# Reading the Interface of a Minibinder on a SoFic-like Adenylyltransferase Domain

Tryptophan gives this site its character: two of them sit close together on one target helix, broad and greasy, with backbone and polar groups nearby. The target is the adenylyltransferase SoFic-like C-terminal domain-containing protein from Flavihumibacter sp. CACIAM 22H1. The binder is a three-helix minibinder. Every structure and outcome below was computed, with each swap's effect inferred from how a structure prediction model scored the interface; nothing was measured.

Target sequence: MVNNGLLEIPILYLSKYIIENKRAYYEGLRKVTEENKWTDWIMYMLDGIETTALYTQQKIDSIIILMSETEKFLKEKAGDIYSKELLEIIFRQPYSKRKFLEDEGLVKKKTAGTYLAKLEEIGLLNSITVGKEKLYINRRLFDILKK

Starting binder sequence: QRELSFKEIIDIAKKLLKVLEDMEKEIESYPVAIIQSIFGLDLTEGKNIVKSFLKPLEDVISGNMPPEELLSEMKDAVADAQAESIKKIRAFFQ

This is the structural model for those sequences.
């Protein structure tokens, strides 16, 4: 079961663009169908693709900065558990759980919970319970993806 | 203001395609899985839609396709690209 907070992240940013600008989308389609005029719909789609690509570039830049800041923070506050692999796992998606650390072979099952608890203690992750699972949210990454 | 011709739209689409291809290549250089997965898929979706627009537009200009078939072709291409992206995103967040 996907967490409601995770469902707020748009899966496809072009689809989000269309939903947020749906009047222009349907007016363009109307002109094609009723007036045989194609320009508005085609340019709407091209403009939407260009706009979402520009937003994507901005989000990429923000994530690269965040990952660099997180790497420095981890080395300073939790150097004993730091690894490049750990940093990559917590940036693989906006949440982590014990299984992700265990499947990567980073830590044994018993140690995975300790690593995640440390990451929460120093403020990088915030845990929530969804059903029977405890998920550790990378809030700053989540916020970049959600925008 | 004047309406853009199909030839002008093709030029715009080709320029956008180049931008998307360049961004795709740049993304491959980042060792961050979420960038390559989500944003790579989003850029690939956009790229594939733009590519799928070019052939029908060229066919209309050359007289090989009637303009009334453009809407069906382009809507199908958009739907196909979005469906493929959804499948890959779902696999990523499993």
């Amino acid at each position: 079961m996907v967490n409601n907070g995770l469902l707020e992240i748009p899966i496809l940013y072009l689809s989000k663009y269309i939903i947020e600008n749906k009047r222009a989308y349907y007016e363009g389609l109307r002109k094609v169908t009723e007036e045989n005029k194609w320009t508005d719909w085609i340019m709407y789609m091209l403009d939407g693709i260009e706009t979402t690509a520009l937003y994507t570039q901005q989000k990429i830049d923000s994530i690269i900065i965040l990952m660099s800041e997180t790497e420095k923070f981890l080395k300073e506050k939790a150097g004993d558990i730091y690894s490049k692999e750990l940093l990559e796992i917590i940036f693989r998606q906006p949440y982590s759980k014990r299984k992700f650390l265990e499947d990567e072979g980073l830590v044994k099952k018993k140690t995975a919970g300790t690593y995640l608890a440390k990451l929460e203690e120093i403020g990088l992750l915030n845990s929530i319970t969804v059903g029977k699972e405890k998920l550790y949210i990378n809030r700053r990454l989540f916020d970049i993806l959600k925008k | 203001q004047r309406e853009l011709s199909f030839k002008e739209i093709i030029d715009i689409a080709k320029k956008l395609l180049k931008v998307l291809e360049d961004m795709e290549k740049e993304i491959e250089s980042y060792p961050v899985a979420i960038i390559q997965s989500i944003f790579g898929l989003d850029l690939t979706e956009g790229k594939n839609i733009v590519k799928s627009f070019l052939k029908p537009l060229e066919d209309v200009i050359s007289g090989n396709m009637p303009p009334e078939e453009l809407l069906s072709e382009m809507k199908d291409a958009v739907a196909d690209a979005q469906a493929e992206s959804i499948k890959k995103i779902r696999a990523f967040f499993q």

The two tryptophans are target Trp38 and Trp41. In the starting model, binder Phe6 and Leu70 packed on Trp38, Phe53 and Met74 on Trp41, and Leu71 on Trp38. Further along, helices 1 and 2 covered a hydrophobic ridge running from target Leu46 to Ile64, while helices 2 and 3 reached the target's N-terminal segment, Ile9 to Ser15.

## Trp41 and the N-terminal segment

The first mutant, E45K + F53L, changed two helix 2 positions. Binder Glu45 had only grazed target Leu12 and Leu14; Phe53 had packed on Trp41, Met45 and Leu46. Benchmarked against the current lead, here the starting design, the mutant ranked lower for predicted binding. Lys45 found no steady partner, and Leu53 kept only Leu46. The smaller, non-aromatic leucine probably covered Trp41 less well, though the pair was not separated. The starting design remained the lead.

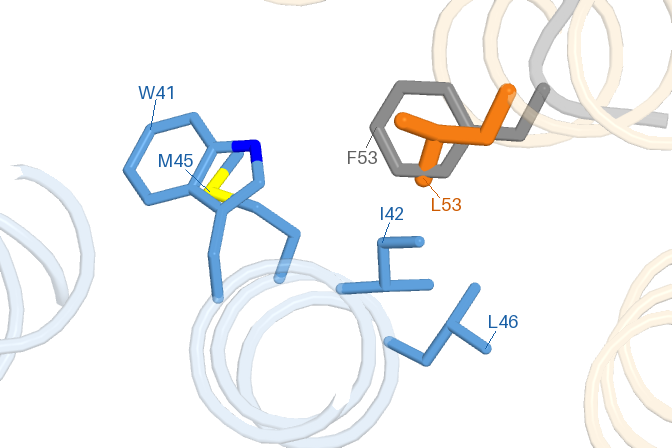
Close-up of F53L, with the old side chain in gray, the new one in orange and target residues Trp41, Ile42, Met45 and Leu46 in blue. Each close-up shows one of several predicted models, with close polar atoms joined by dashes; the text goes by what most predictions agree on, which may be fewer bonds.

Next came D42Q, also on helix 2. Asp42 had hydrogen-bonded to the backbone of target Tyr13. In simulations of the complex with the target, the D42Q mutant was predicted to bind more favorably than the current lead. Gln42 hydrogen-bonded to the backbone of target Pro10 and packed on Tyr13. A longer, uncharged side chain that can still hydrogen-bond probably suits this mixed surface better. D42Q became the current lead.

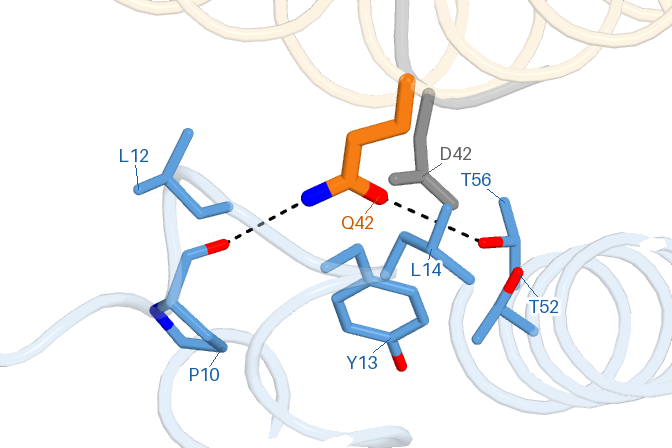
Close-up of D42Q beside target residues Pro10, Leu12, Tyr13, Leu14, Thr52 and Thr56.

## From Thr39 to the Arg92 loop

The mutant E3L + I34T + V78N + Q82M, built on that lead, touched distant parts of the interface. Binder Glu3, in the N-terminal loop, had packed on target Lys37 and Thr39 and hydrogen-bonded to Thr39 and to the backbone of Trp38 and Thr39. Ile34 had packed on Arg92, Gln93 and Leu145, Val78 on Met45, and Gln82 had hydrogen-bonded to Ser15. The mutant was predicted to be a much looser binder than the current lead. Leu3 and Met82 held no steady contacts, and Asn78 only grazed Trp41 and Met45. Thr34 did gain hydrogen bonds to the backbone of target Phe91, Arg92 and Gln93. Leucine cannot replace Glu3's side-chain hydrogen bonds, a likely part of the loss, but four swaps share the result. The lead stayed D42Q.

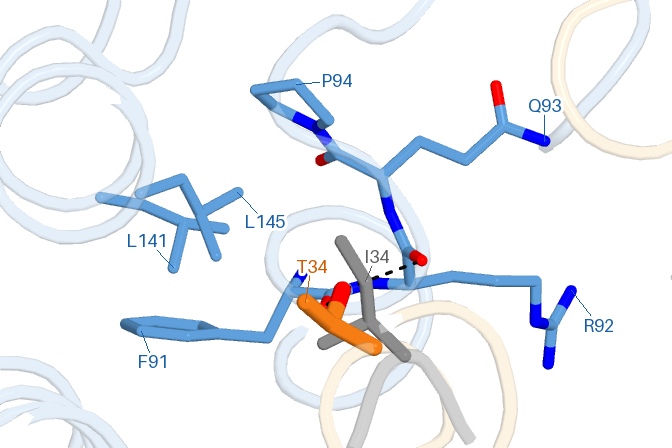
Close-up of I34T near target residues Phe91, Arg92, Gln93, Pro94, Leu141 and Leu145.

L4G + G46D followed. Binder Leu4 had packed on target Thr39 and Met43 while its backbone hydrogen-bonded to Thr39; Gly46, on helix 2, lay at the fringe of Ile49. L4G + G46D vs. the current lead: predicted weaker. Gly4 lost all steady contact, and neighboring Glu3 lost its hold on Lys37 and its hydrogen bonds to the target backbone. Asp46 packed on Ile49. Glycine has no side chain to fill the space leucine occupied, which may explain much of this, but the swaps were not tested apart. D42Q still led.

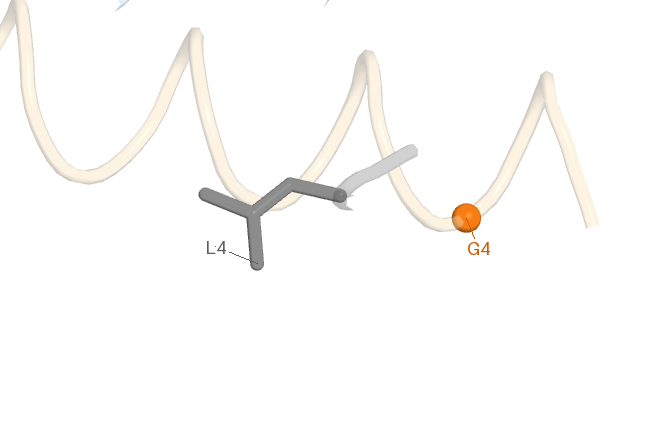
Close-up of L4G, with the old binder laid onto the new pose.

P31L changed the loop between helices 1 and 2, where Pro31 had no steady target contact. Predicted binding verdict, P31L in the binder: much worsened. The model could not place this mutant on the target with confidence, so there are no new contacts to read, and the old ones do not explain the drop. Proline is unusually rigid, so losing it may have loosened the turn. The lead was unchanged.

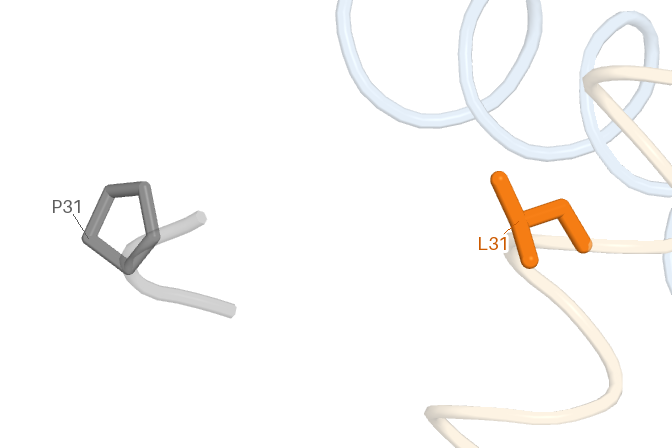
Close-up of P31L, with the mutant laid onto the earlier design's pose.

The mutant L16F + I35M + F92V + F93L combined two core positions with two at the binder's C-terminal end. Leu16 had packed on target Leu46, Ile49 and Glu50, and Ile35 on Ile60, Ile63 and Ile64. Binder Phe93 had packed on target Gln93 and Pro94, with Phe92 skimming Arg92 and Gln93. Benchmarked against the current lead, the mutant ranked far lower for predicted binding. Phe16 and Met35 kept their predecessors' contacts, whereas Val92 and Leu93 made only glancing ones. Losing two broad aromatic rings from the end of helix 3 is a plausible cause, but not an isolated one. D42Q remained the lead.

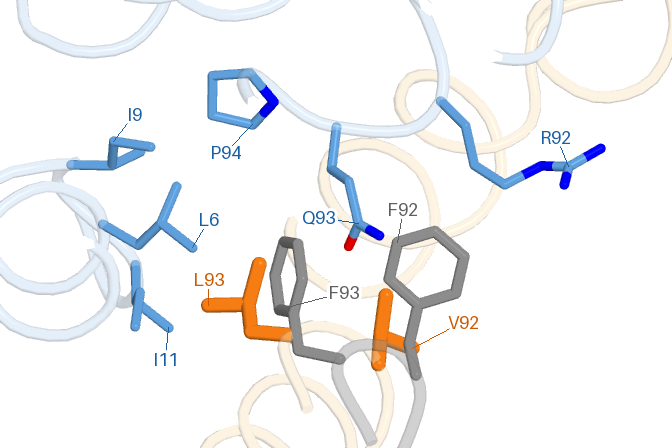
Close-up of F93L and F92V around target residues Leu6, Ile9, Ile11, Arg92, Gln93 and Pro94.

## The Trp38 and Thr39 edge

P67E sat near the start of helix 3, where Pro67 had touched nothing steadily. In simulations of the complex, the P67E mutant was predicted to bind as favorably as the current lead. Glu67 hydrogen-bonded to target Trp38, yet the contacts do not show why this brought no gain. The swap was not carried forward.

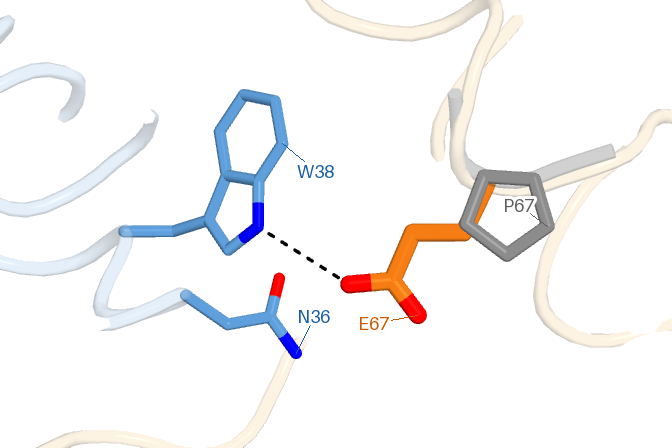
Close-up of P67E beside target residues Asn36 and Trp38.

L4M returned to the residue resting on target Thr39 and Met43. The mutant was predicted to be on par with the current lead. Met4 kept both packing contacts and the backbone hydrogen bond to Thr39, probably because leucine and methionine are both hydrophobic and similar in size. Leu4 stayed in the lead.

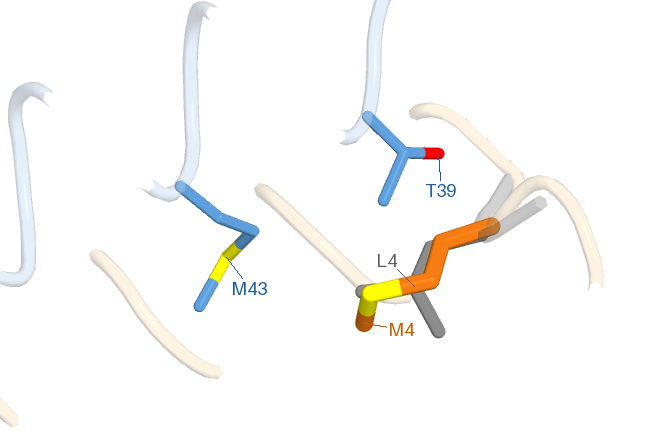
Close-up of L4M against target residues Thr39 and Met43.

F6E changed the helix 1 residue packed on target Trp38. F6E vs. the current lead: predicted weaker. Glu6 still lay against Trp38, but a charged side chain is probably a poorer partner for that surface than an aromatic ring. Glu3 also lost its contact with Lys37 and its hydrogen bonds to the target backbone. Phe6 was kept.

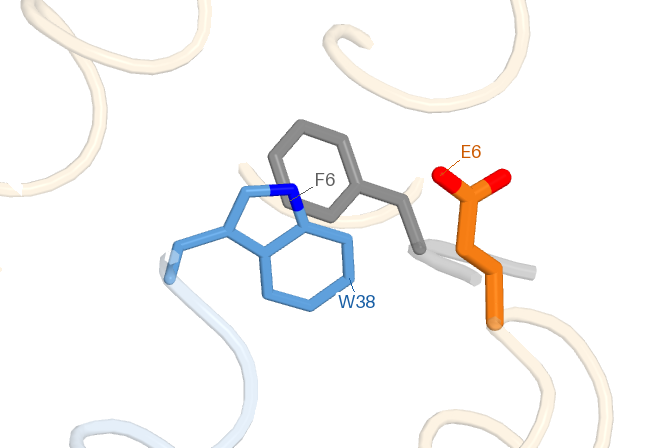
Close-up of F6E at target residue Trp38.

## Ser15 and the Leu46 ridge

Q82F replaced the helix 3 glutamine that hydrogen-bonded to target Ser15. Predicted binding verdict, Q82F in the binder: worsened. Phe82 made no steady contact, and the same Glu3 contacts disappeared. Phenylalanine's side chain cannot hydrogen-bond to Ser15 as glutamine's did, which probably contributed. Gln82 stayed.

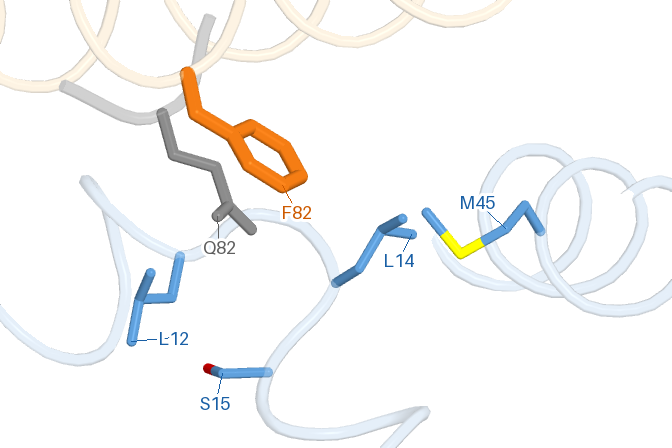
Close-up of Q82F near target residues Leu12, Leu14, Ser15 and Met45.

A13Y + Y30H paired a helix 1 alanine packed on target Leu46 with a loop tyrosine packed on Ile60 and Ile64. Benchmarked against the current lead, the mutant ranked lower for predicted binding. Binder Tyr13 packed on target Ile42 and Leu46 and hydrogen-bonded to their backbone, while His30 kept only Ile64. Contacts to Ile49 from binder Leu20 and Ile49 were lost, as was Val78's to Met45. The bulkier Tyr13 may have disturbed its neighbors, but either swap could be responsible. D42Q remained the lead.

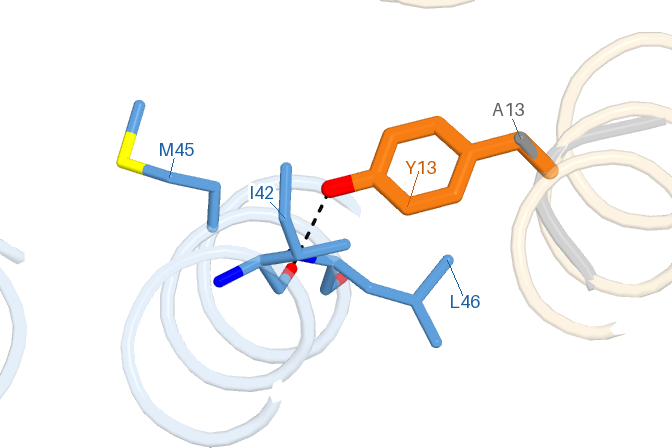
Close-up of A13Y against target residues Ile42, Met45 and Leu46.

## The Ala53 to Ile60 face

M23K + L43F altered two residues, one on helix 1 and one on helix 2, that had both packed on target Ala53. In simulations of the complex, the mutant was predicted to bind more favorably than the current lead. Lys23 hydrogen-bonded to target Gln57, and Phe43 packed on Ala53, Thr56 and Ile60. The larger phenylalanine probably covers more of this face, though the gain belongs to the pair. Both swaps joined D42Q in the new current lead.

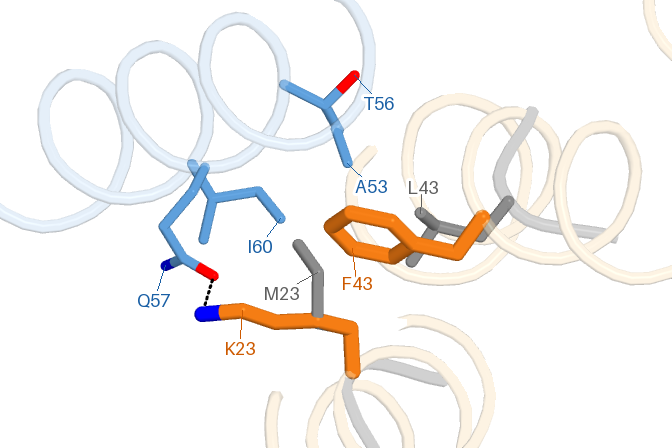
Close-up of L43F and M23K with target residues Ala53, Thr56, Gln57 and Ile60.

V50Q + Q94N came next. Val50, on helix 2, had packed on target Ile49; Gln94, at the C-terminus, had no steady contact. The mutant was predicted to be a much looser binder than the current lead. No trustworthy placement on the target emerged, so its contacts cannot be read. Polar glutamine is a poor match for isoleucine, a possible factor, but the swaps were not separated. The lead held.

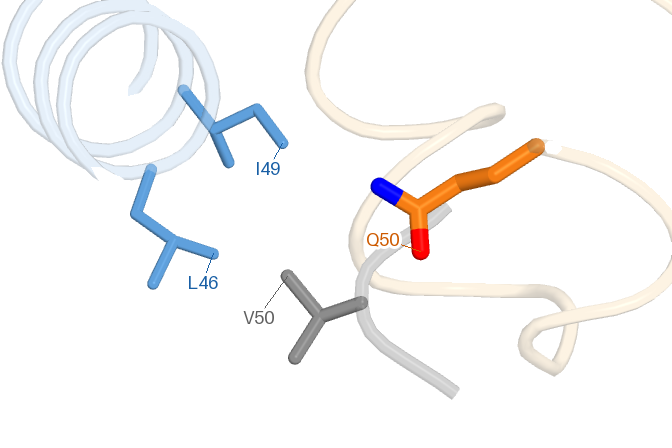
Close-up of V50Q, with the mutant laid onto the earlier design's pose near target residues Leu46 and Ile49.

## Back to Trp38 and the N-terminal segment

A33G + P67E joined a helix 2 alanine that brushed target Arg92 to the Pro67 position, still without a steady contact. A33G + P67E vs. the current lead: predicted equivalent. Gly33 only skimmed Phe91 and Arg92, and Glu67 again hydrogen-bonded to Trp38. Alanine to glycine removes very little side chain, consistent with the small effect. Neither swap was carried forward.

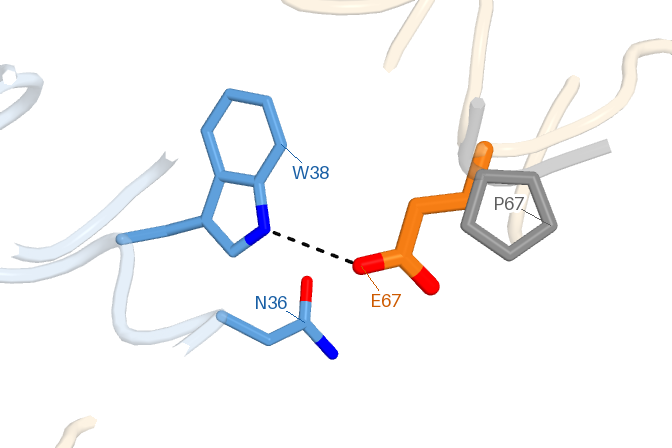
Close-up of P67E in this mutant, beside target residues Asn36 and Trp38.

I38Y + P67E + K75Q + S85A spanned helices 2 and 3. Ile38 had packed on target Ile11, Lys75 on Trp41, and Ser85 had only skimmed Leu12; Pro67 had no steady contact. Predicted binding verdict, all four in the binder: improved. Tyr38 packed on target Ile9, Tyr13 and Leu145 and hydrogen-bonded to the backbone of Pro10. Glu67 hydrogen-bonded to Trp38, Gln75 stayed on Trp41, and Ala85 packed on Leu12. Tyrosine's ring and hydroxyl plausibly suit the N-terminal segment, but the gain belongs to the group. All four swaps entered the new current lead.

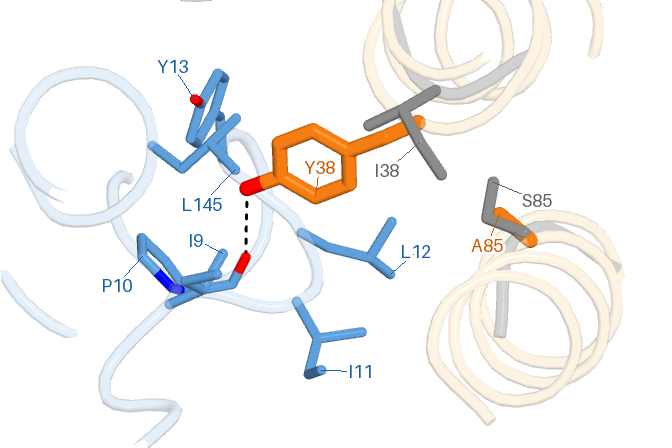
Close-up of I38Y and S85A around target residues Ile9, Pro10, Ile11, Leu12, Tyr13 and Leu145.

Y30F + I86A tested the loop tyrosine packed on target Ile64 and a helix 3 isoleucine packed on Ile11 and Leu12. Benchmarked against the current lead, the mutant ranked equally for predicted binding. Phe30 kept Ile64; Ala86 kept Leu12 but lost Ile11. Phenylalanine retains the aromatic ring, which may be what matters at position 30. The lead was unchanged.

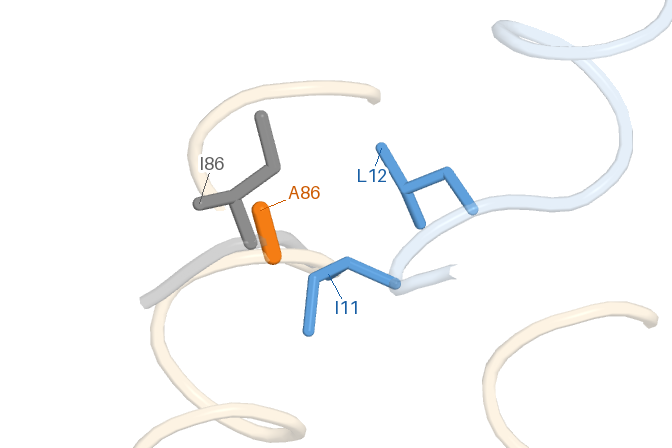
Close-up of I86A near target residues Ile11 and Leu12.

The best design overall was therefore the one carrying D42Q, M23K, L43F, I38Y, P67E, K75Q and S85A, predicted to bind far better than the start.

Final binder sequence: QRELSFKEIIDIAKKLLKVLEDKEKEIESYPVAIIQSYFGLQFTEGKNIVKSFLKPLEDVISGNMPEEELLSEMQDAVADAQAEAIKKIRAFFQ

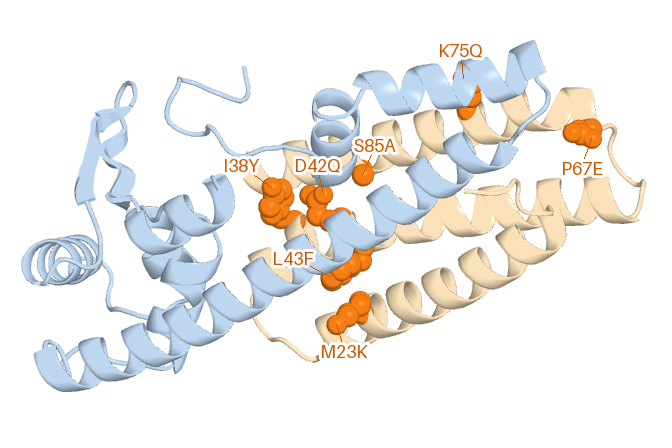
The whole final complex, with the target in pale blue, the binder in pale orange and the side chains that differ from the start as orange spheres.

## What this target wants from a binder

The predictions favor an aromatic residue at binder position 6 against target Trp38, and a hydrophobic one at position 4 against Thr39 and Met43: methionine matched leucine there, while glycine appeared only in a weaker pair. Phe53 on Trp41 and Val50 on Ile49 look worth keeping, though both were tested only in combination.

Along the N-terminal segment, they favor side chains that pack and also hydrogen-bond: Gln42, supported by a single swap, and Tyr38, supported as part of a group. Gln82 should stay polar to reach Ser15; phenylalanine was weaker alone, and methionine appeared in a much weaker group. Over Ala53 to Ile60, Phe43 with Lys23 was favored as a pair.

Avoid replacing Pro31 with leucine, even though proline touches nothing. Be wary of losing Glu3's hydrogen bonds or the aromatic end of helix 3, where the evidence comes from combined swaps. Finally, a new contact is not a guaranteed gain: Glu67's hydrogen bond to Trp38 made no predicted difference by itself.